The target is a tetratricopeptide repeat protein from Streptomyces, possibly a single domain of it: MRAKAGDATGALTAYAGLLPHVLRLGGPDHHLTLSIRYNLAYWQGETGDAAGAVTAYAELLPDMLRVLGPDHPDTLTTRHDLAYWQGKARDR

The starting binder is a 119-residue nanobody: QVKLQESGGGLVQPGGSLRLSCASSVPVSSIDLLGWYRQAPGKQRELVAGIDSEGNTIYADSVKGRFTISRDDAKNTVFLQMNSLTTEDTAVYYCNALGEWNLRLHLYWGQGTQVTVSS

A model of the two together, with the target as the first chain:
């Protein structure tokens, strides 16, 4: 069983702590680096920081475009989530 | 759902050694990053060591040269060899699995095993 509130807080802490290590392991273009940055943005949004999520996705998307290309499923997902949170930030 | 079960914790004197084990309910070869975290009383959980699917390892600075993470794919088990222990290593140690599905990462945690370093 997975505790929802503990999972969100634990996920943000774990990913933030893990990112420097994965950057040293594989660099800024490594798939785990990109995935960690995506999931930090995801959990920022899910914990109520829509503006922070927008900023994080907007910074990530150019790197996804450069590394994976415009048609890669991960690039498309990132673009979709950016638009979603941009909408949420405006609706406040 | 990935289930993780730790074992091997206990009481040990400073300078001693322990080996932690973590059994996984799924093939460890299918997990993007396996790791050990620890949490001392009143502190946040922190990364200790990690090992990816290709065998590359990462370590917290505080444990480099003293701890070794390894895995045994045939046994679906990840290990943490802890040498030259000090009282600062006293904590609950958690096994962790990081999996990726469609860009989304999922963290799975064991229940933890206590390590106590004391004279």
């Amino acid at each position: 069983m997975r505790a929802k509130a503990g999972d969100a807080t634990g996920a943000l802490t774990a990913y933030a702590g893990l990112l420097p290590h994965v950057l040293r392991l594989g660099g800024p273009d490594h798939h785990l680096t990109l995935s960690i940055r995506y999931n930090l943005a995801y959990w920022q949004g899910e914990t109520g920081d829509a503006a922070g999520a927008v900023t994080a996705y907007a910074e990530l998307l150019p790197d996804m475009l450069r590394v994976l290309g415009p048609d890669h499923p991960d690039t498309l997902t990132t673009r979709h989530d950016l638009a979603y949170w941009q909408g949420k930030a405006r609706d406040r | 759902q990935v289930k993780l079960q730790e074992s091997g914790g206990g009481l040990v004197q400073p300078g001693g050694s322990l080996r932690l084990s973590c059994a996984s309910s799924v093939p460890v070869s299918s997990i993007d990053l396996l790791g050990w975290y620890r949490q001392a009383p009143g502190k946040q959980r922190e990364l200790v060591a990690g090992i990816d699917s290709e065998g590359n390892t990462i370590y917290a600075d505080s444990v480099k040269g003293r701890f070794t993470i390894s895995r045994d794919d045939a046994k679906n088990t990840v290990f943490l060899q802890m040498n030259s222990l000090t009282t600062e290593d006293t904590a609950v140690y958690y096994c962790n699995a990081l999996g990726e599905w469609n860009l989304r990462l999922h963290l799975y945690w064991g229940q933890g095993t206590q390590v106590t370093v004391s004279s």

The site is a helical surface of the target, running from Y15, L18, H21 and L25 across L32, S35, I36, Y38, N39 and Y42 to M64, D74 and T77. The binder, numbered sequentially along its chain, meets it with all three CDR loops and framework residue L47. Every structure and binding outcome described here is computed, not measured. Each round alters the working design, the best one so far, and is judged against it.

The first round makes L33I/L107T, and predicted binding is weaker. Binder L33 in CDR1 had rested against target L18, and L107 in CDR3 against target Y15. Both replacements branch close to the backbone and may fit less well, but the variant cannot be placed reliably, and neither change can be singled out.

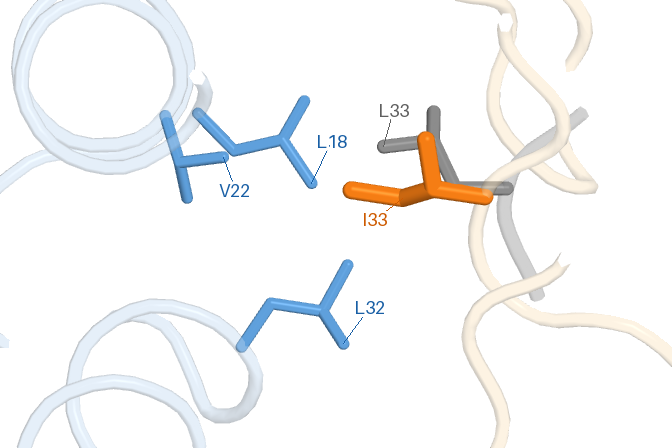
L33I near target L18, V22 and L32, with the old side chain gray, the new one orange and target residues blue. Here and below, any dashes link polar atoms that lie close in one sampled model; the text follows the consensus of the predictions, so the two can differ.

Round 2 makes D32E in CDR1, which is predicted to boost binding. The aspartate lay against target L32, whereas the glutamate meets target H31 and hydrogen-bonds to it. The extra methylene probably lets the same charge reach a polar partner. E32 joins the working design.

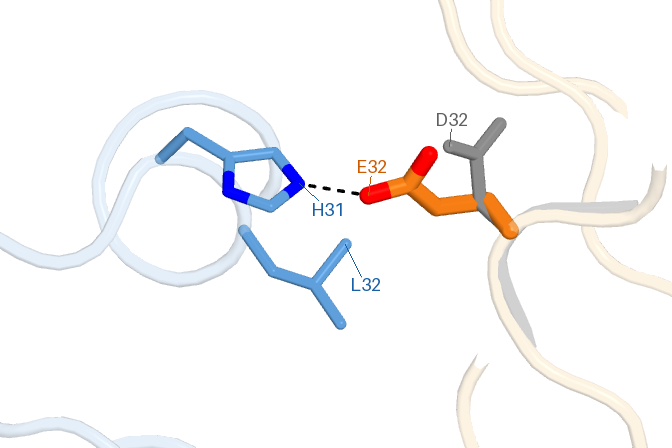
D32E with target H31 and L32.

With I58D/L105I in round 3, predicted binding is weaker. In CDR2, I58 had covered target H21 and L25, and the aspartate now hydrogen-bonds to H21 and forms a salt bridge with target R24. In CDR3, however, I105 keeps Y15 and I36 but loses the leucine's contacts with S35 and N39 and its backbone hydrogen bonds to Y15 and N39. The binder shifts, and the polar gains apparently fail to cover the losses.

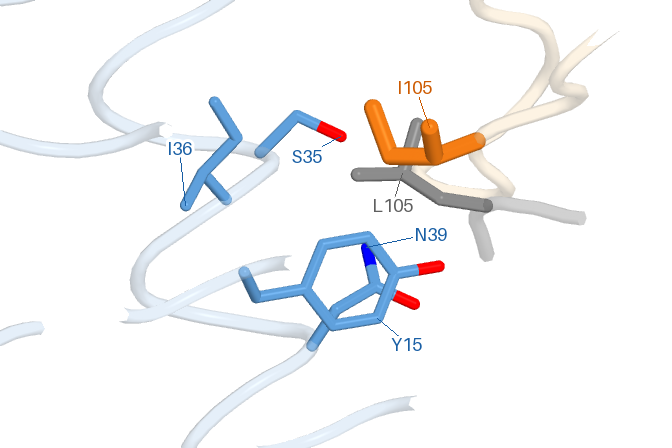
L105I with target Y15, S35, I36 and N39.

Round 4 tests R104V, a CDR3 change predicted to be highly damaging. The arginine lies along target Y42 and hydrogen-bonds to it. Valine has neither that reach nor a polar tip, a plausible reason why no dependable binding arrangement emerges.

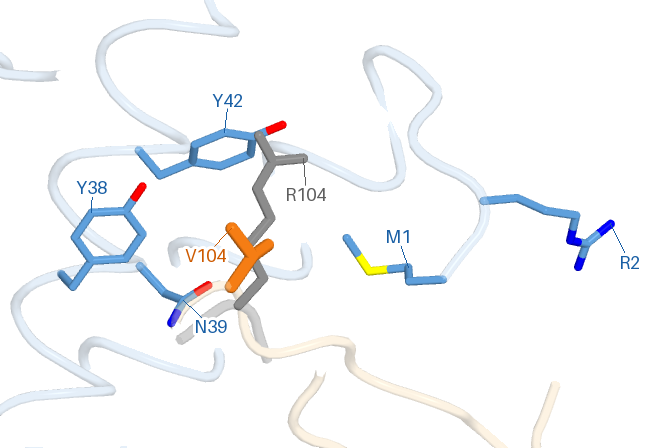
R104V near target Y38, N39 and Y42.

In round 5, D52L/L105I is predicted to diminish binding. Binder D52 in CDR2 only grazed target L25, and leucine makes a fuller nonpolar contact there. I105 keeps the leucine's neighbors but loses the backbone hydrogen bond to target N39, which may be the costlier difference.

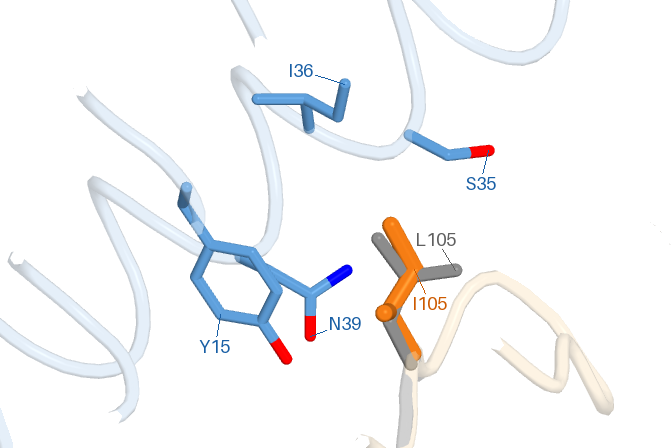
L105I among target Y15, S35, I36 and N39.

L103S follows in round 6, and predicted binding is much weaker. This CDR3 leucine nestles among target S35, Y38, M64, D74 and T77 while its backbone hydrogen-bonds to N39. The variant has no reliable placement, probably because a small, polar serine leaves that pocket unfilled.

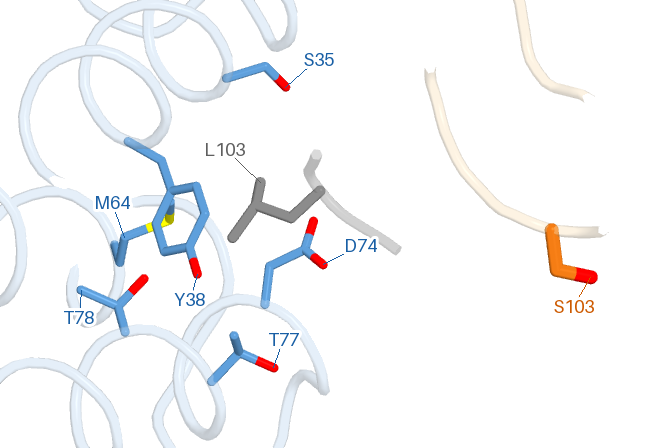
L103S laid onto the earlier design's pose, with target S35, Y38, M64, D74, T77 and T78.

Round 7 brings L33N/L105N, predicted to be very damaging. The binder's leucines had lain against target L18 and against Y15, S35, I36 and N39, respectively. Asparagine is similar in size, but its amide is costly to bury against nonpolar groups. That may explain why the complex cannot be modelled with confidence, though the two effects are inseparable here.

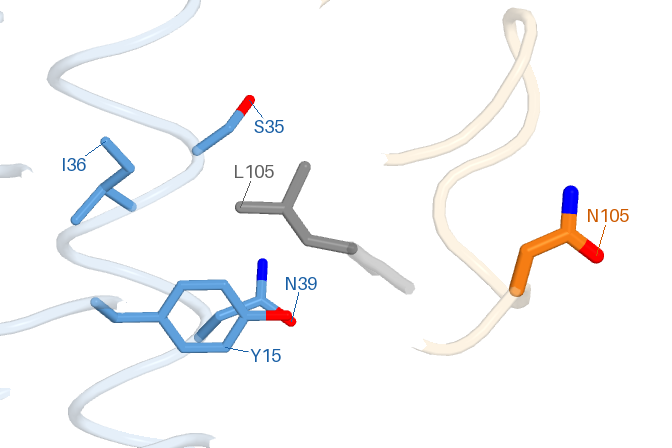
L105N laid onto the earlier design's pose, with target Y15, S35, I36 and N39.

For L107F in round 8, predicted binding is weaker. The leucine touched target Y15, and the larger ring spreads to A14 and L18 as well. These contacts do not explain the decline, but they show that covering more nonpolar surface need not help.

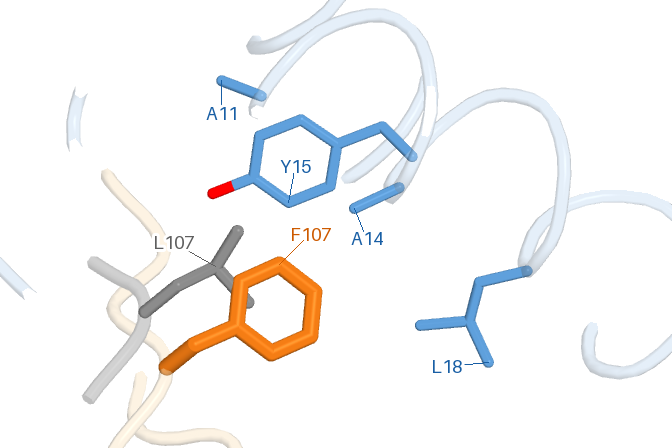
L107F with target A11, A14, Y15 and L18.

Round 9 combines I58T/L105I and is predicted to diminish binding sharply. Threonine offers less nonpolar surface to target H21 and L25, while isoleucine reshapes the side chain beside Y15 and I36. Without a trustworthy model of the complex, the loss cannot be divided between them.

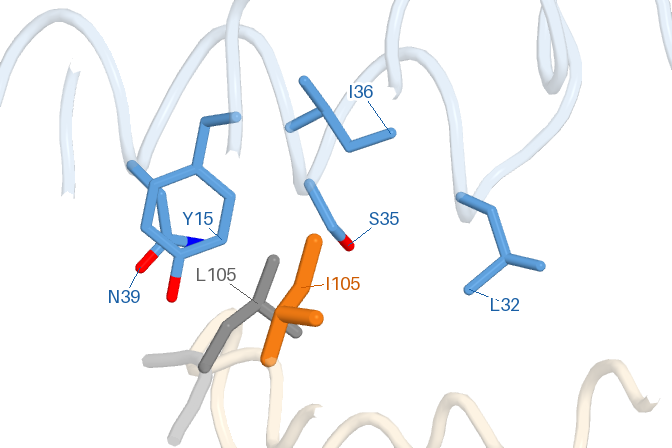
L105I near target Y15, L32, S35, I36 and N39.

Round 10 makes I31F/L107D, and predicted binding is much stronger. Binder residue 31 in CDR1 has no steady target contact before or after. D107 stays against target Y15 and adds a hydrogen bond to it, something a leucine side chain cannot do. Elsewhere, a hydrogen bond to target S35 is lost from binder E100 and gained by the backbone of L103. The bond to Y15 is an appealing explanation, but F31 could contribute by shaping its loop, and neither change is tested alone. Both enter the working design.

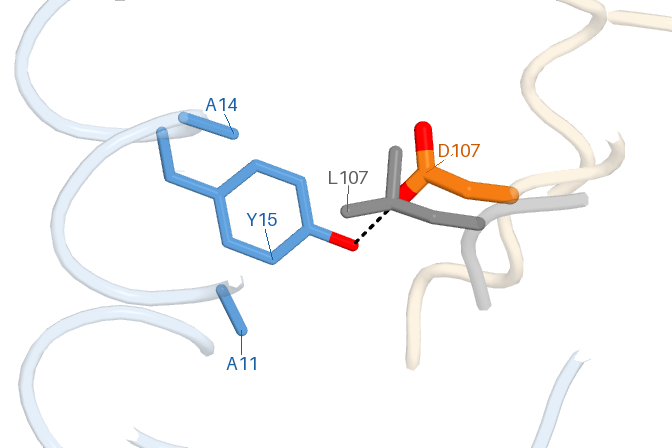
L107D with target A11, A14 and Y15.

In round 11, D52L/E100D is predicted to be damaging. L52 reaches target L25 and H30. In CDR3, E100 had only brushed target H31 and S35, and aspartate hydrogen-bonds to both. Yet binder R104 loses its hold on Y42 and L103 its backbone bond to S35, so the local gains may come at the expense of the rest of the loop.

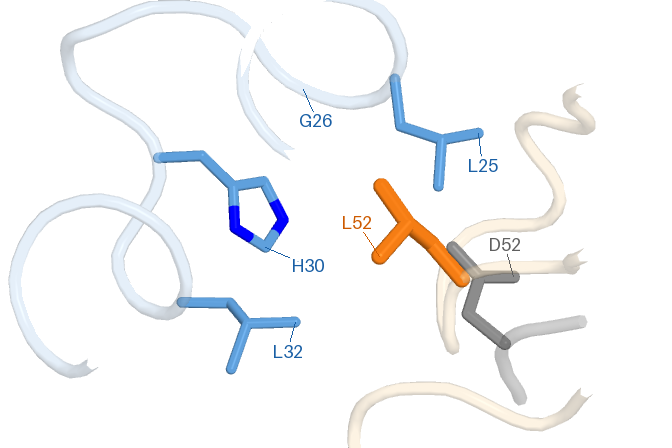
D52L with target L25, G26, H30 and L32.

Round 12 isolates L105I, and predicted binding is far weaker. Isoleucine still meets target Y15, S35 and I36, but loses N39, including the backbone hydrogen bond. The bonds from binder L103 to S35 and from R104 to Y42 also disappear. Moving the branch toward the backbone seems to unsettle this stretch of CDR3.

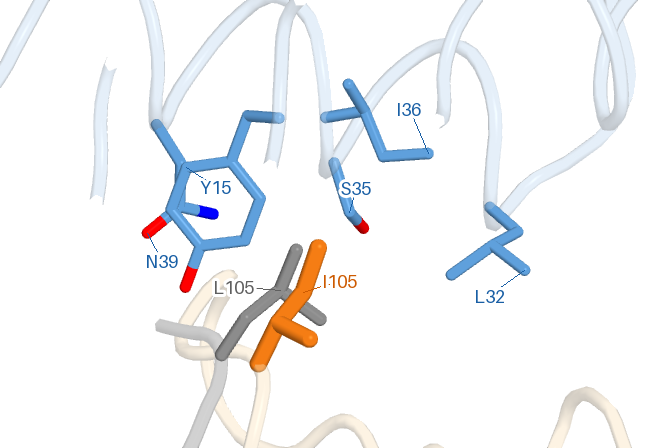
L105I beside target Y15, L32, S35, I36 and N39.

E100D alone, in round 13, is predicted to diminish binding greatly. The shorter acid turns a marginal contact into a hydrogen bond with target S35, while binder L103 loses its backbone bond to that serine. The exchange may be unfavorable, though it hardly accounts for so large a decline.

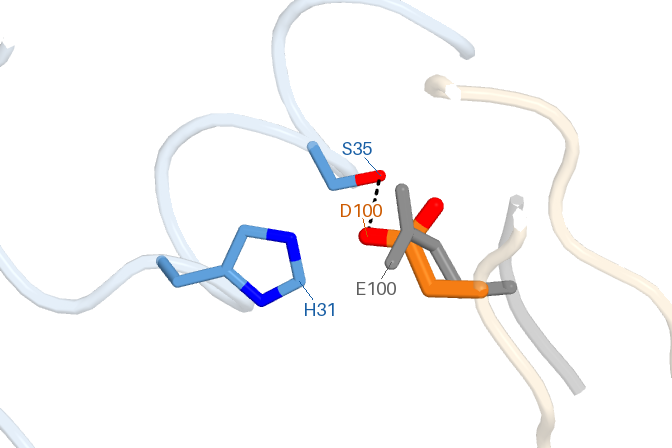
E100D with target H31 and S35.

Round 14 repeats I58D/L105I on the current working design, and predicted binding is weaker. D58 again bonds to target H21 and pairs with R24. The binder shifts, and I105 gives up N39 while gaining L32 and a backbone hydrogen bond to target M1. Binder E32 loses its bond to H31, and L33 leaves L18. The decline is smaller than with L105I alone, so D58 may partly compensate.

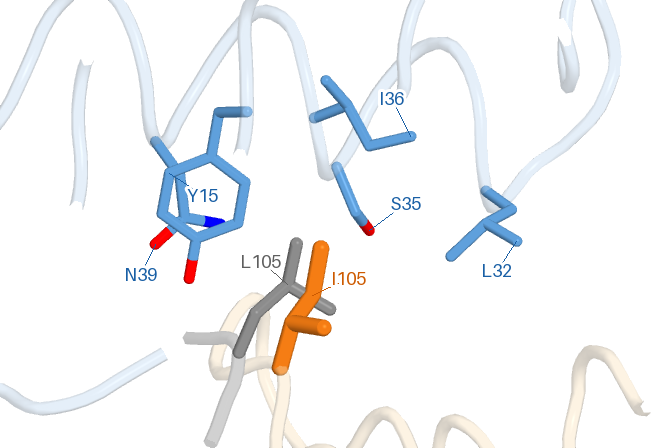
L105I amid target Y15, L32, S35, I36 and N39.

Round 15 makes D52L by itself, which is predicted to be tolerated, with binding about the same. Leucine firms up the faint contact with target L25, and binder E54 gains a hydrogen bond to target H30. Neither brings a clear benefit, and the working design keeps D52.

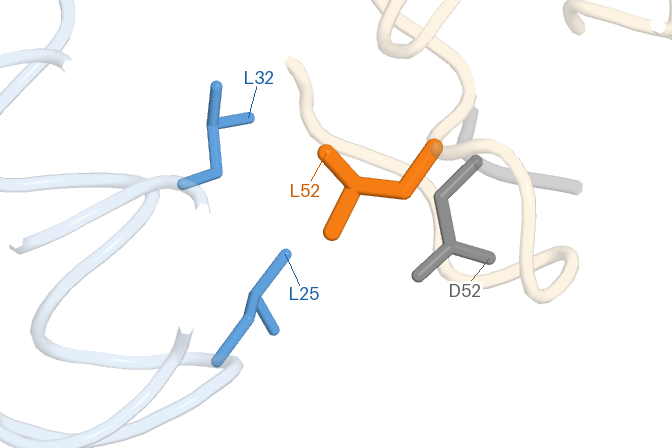
D52L with target L25 and L32.

With D52L/I58D in round 16, predicted binding is essentially unchanged. L52 meets target L25 and H30, and D58 forms its hydrogen bond to H21 and salt bridge with R24. Meanwhile, binder L103 loses M64 and its bond to S35, and R104 its bond to Y42. Gains in CDR2 seem to balance losses in CDR3, and the pair is not carried forward.

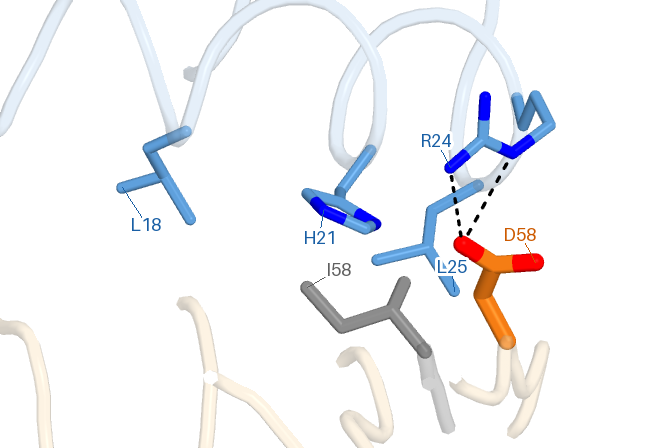
I58D with target L18, H21, R24 and L25.

Round 17 tries E100H, and predicted binding is much weaker. The glutamate's light touch on target H31 and S35 gives way to no steady contact, and binder L103 loses its bond to S35. That bond is also absent in round 16 without a net penalty, so the contacts leave the size of this loss unexplained.

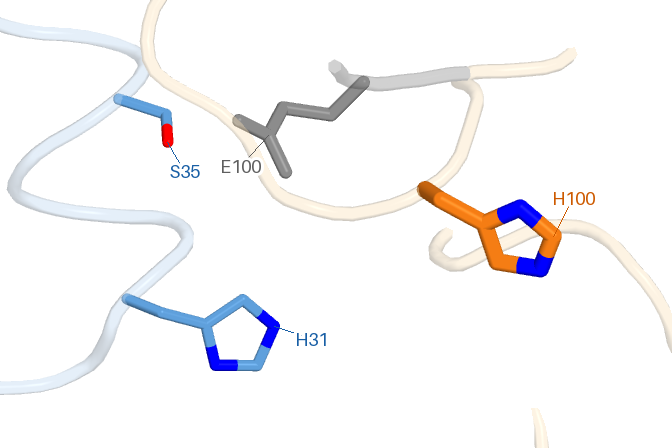
E100H near target H31 and S35.

In round 18, E100D/L105I is predicted to be severely damaging, as each change is separately. D100 makes no steady target contact, while I105 retains the leucine's contacts, even the backbone bond to N39. The binder nevertheless shifts, losing the bonds from L103 to target S35 and from D107 to Y15. Isoleucine's drawback may thus lie in how it seats the loop more than in any single bond.

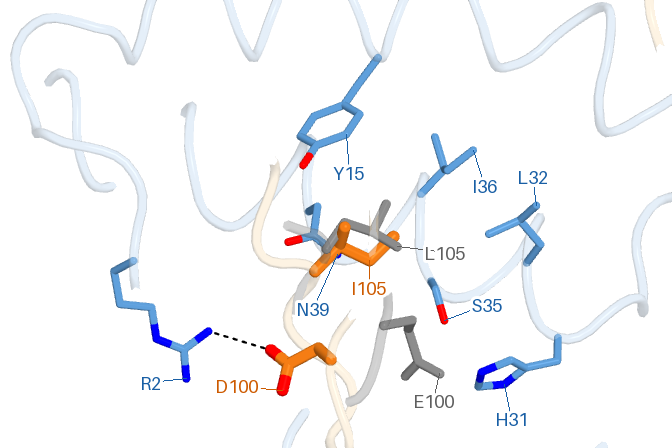
E100D/L105I with target Y15, H31, L32, S35, I36 and N39.

Round 19 makes E100F/H106M, predicted to diminish binding steeply. F100 leans on target H31, and CDR3 residue 106 trades a faint contact with Y15 for one with target M1. Binder R104 leaves Y42, and L103 loses its bond to S35. The new contacts seem a poor exchange, although neither change is isolated.

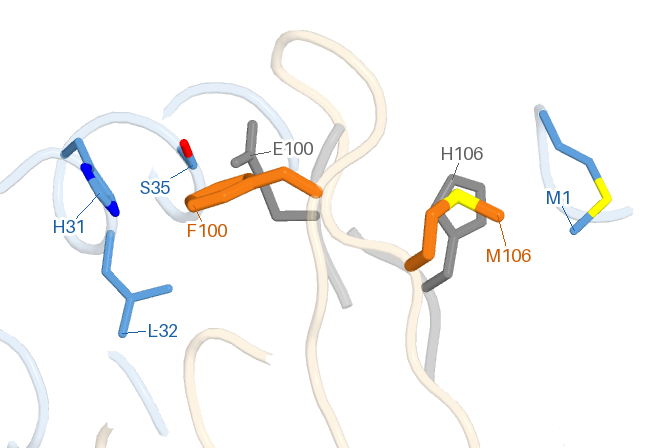
E100F/H106M with target M1, H31, L32 and S35.

The best design overall is the one from round 10, carrying I31F/D32E/L107D. Its predicted binding is much stronger than that of the starting binder, and its interface is modelled with moderate confidence.

Its sequence is: QVKLQESGGGLVQPGGSLRLSCASSVPVSSFELLGWYRQAPGKQRELVAGIDSEGNTIYADSVKGRFTISRDDAKNTVFLQMNSLTTEDTAVYYCNALGEWNLRLHDYWGQGTQVTVSS

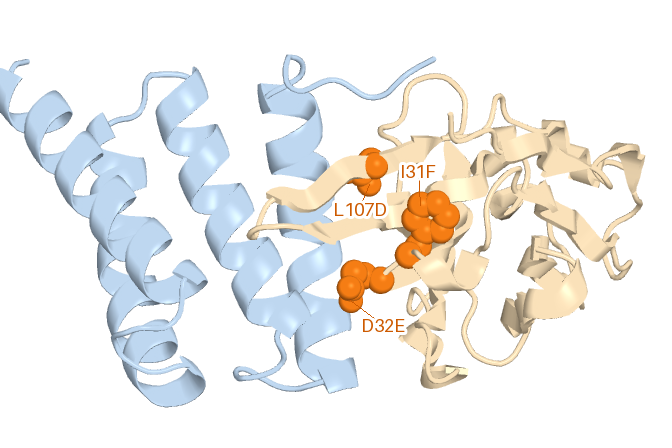
The final complex, with the target pale blue, the binder pale orange and side chains that differ from the start as orange spheres.

The predictions favor a binder anchored by CDR3 residues 103 to 105. They favor leucine at 103 to fill the pocket by target Y38, M64 and T77, arginine at 104 to lie along and hydrogen-bond to Y42, and leucine at 105 against Y15 and I36, with the loop's backbone bonded to S35 and N39. Around this core, they favor glutamate at 32 to reach target H31, and aspartate at 107 to bond with Y15, a preference seen only together with F31. The nonpolar binder residues L33 and I58 cover target L18, H21 and L25, although CDR2 has some latitude, accepting leucine at 52 with or without aspartate at 58.

The predictions disfavor small side chains at 103 or 104, isoleucine at 105, phenylalanine at 107, and every tested replacement of E100, despite its slight contact with the target. On this surface, an added contact is a poor guide to predicted binding, especially when it comes with a looser fit of CDR3.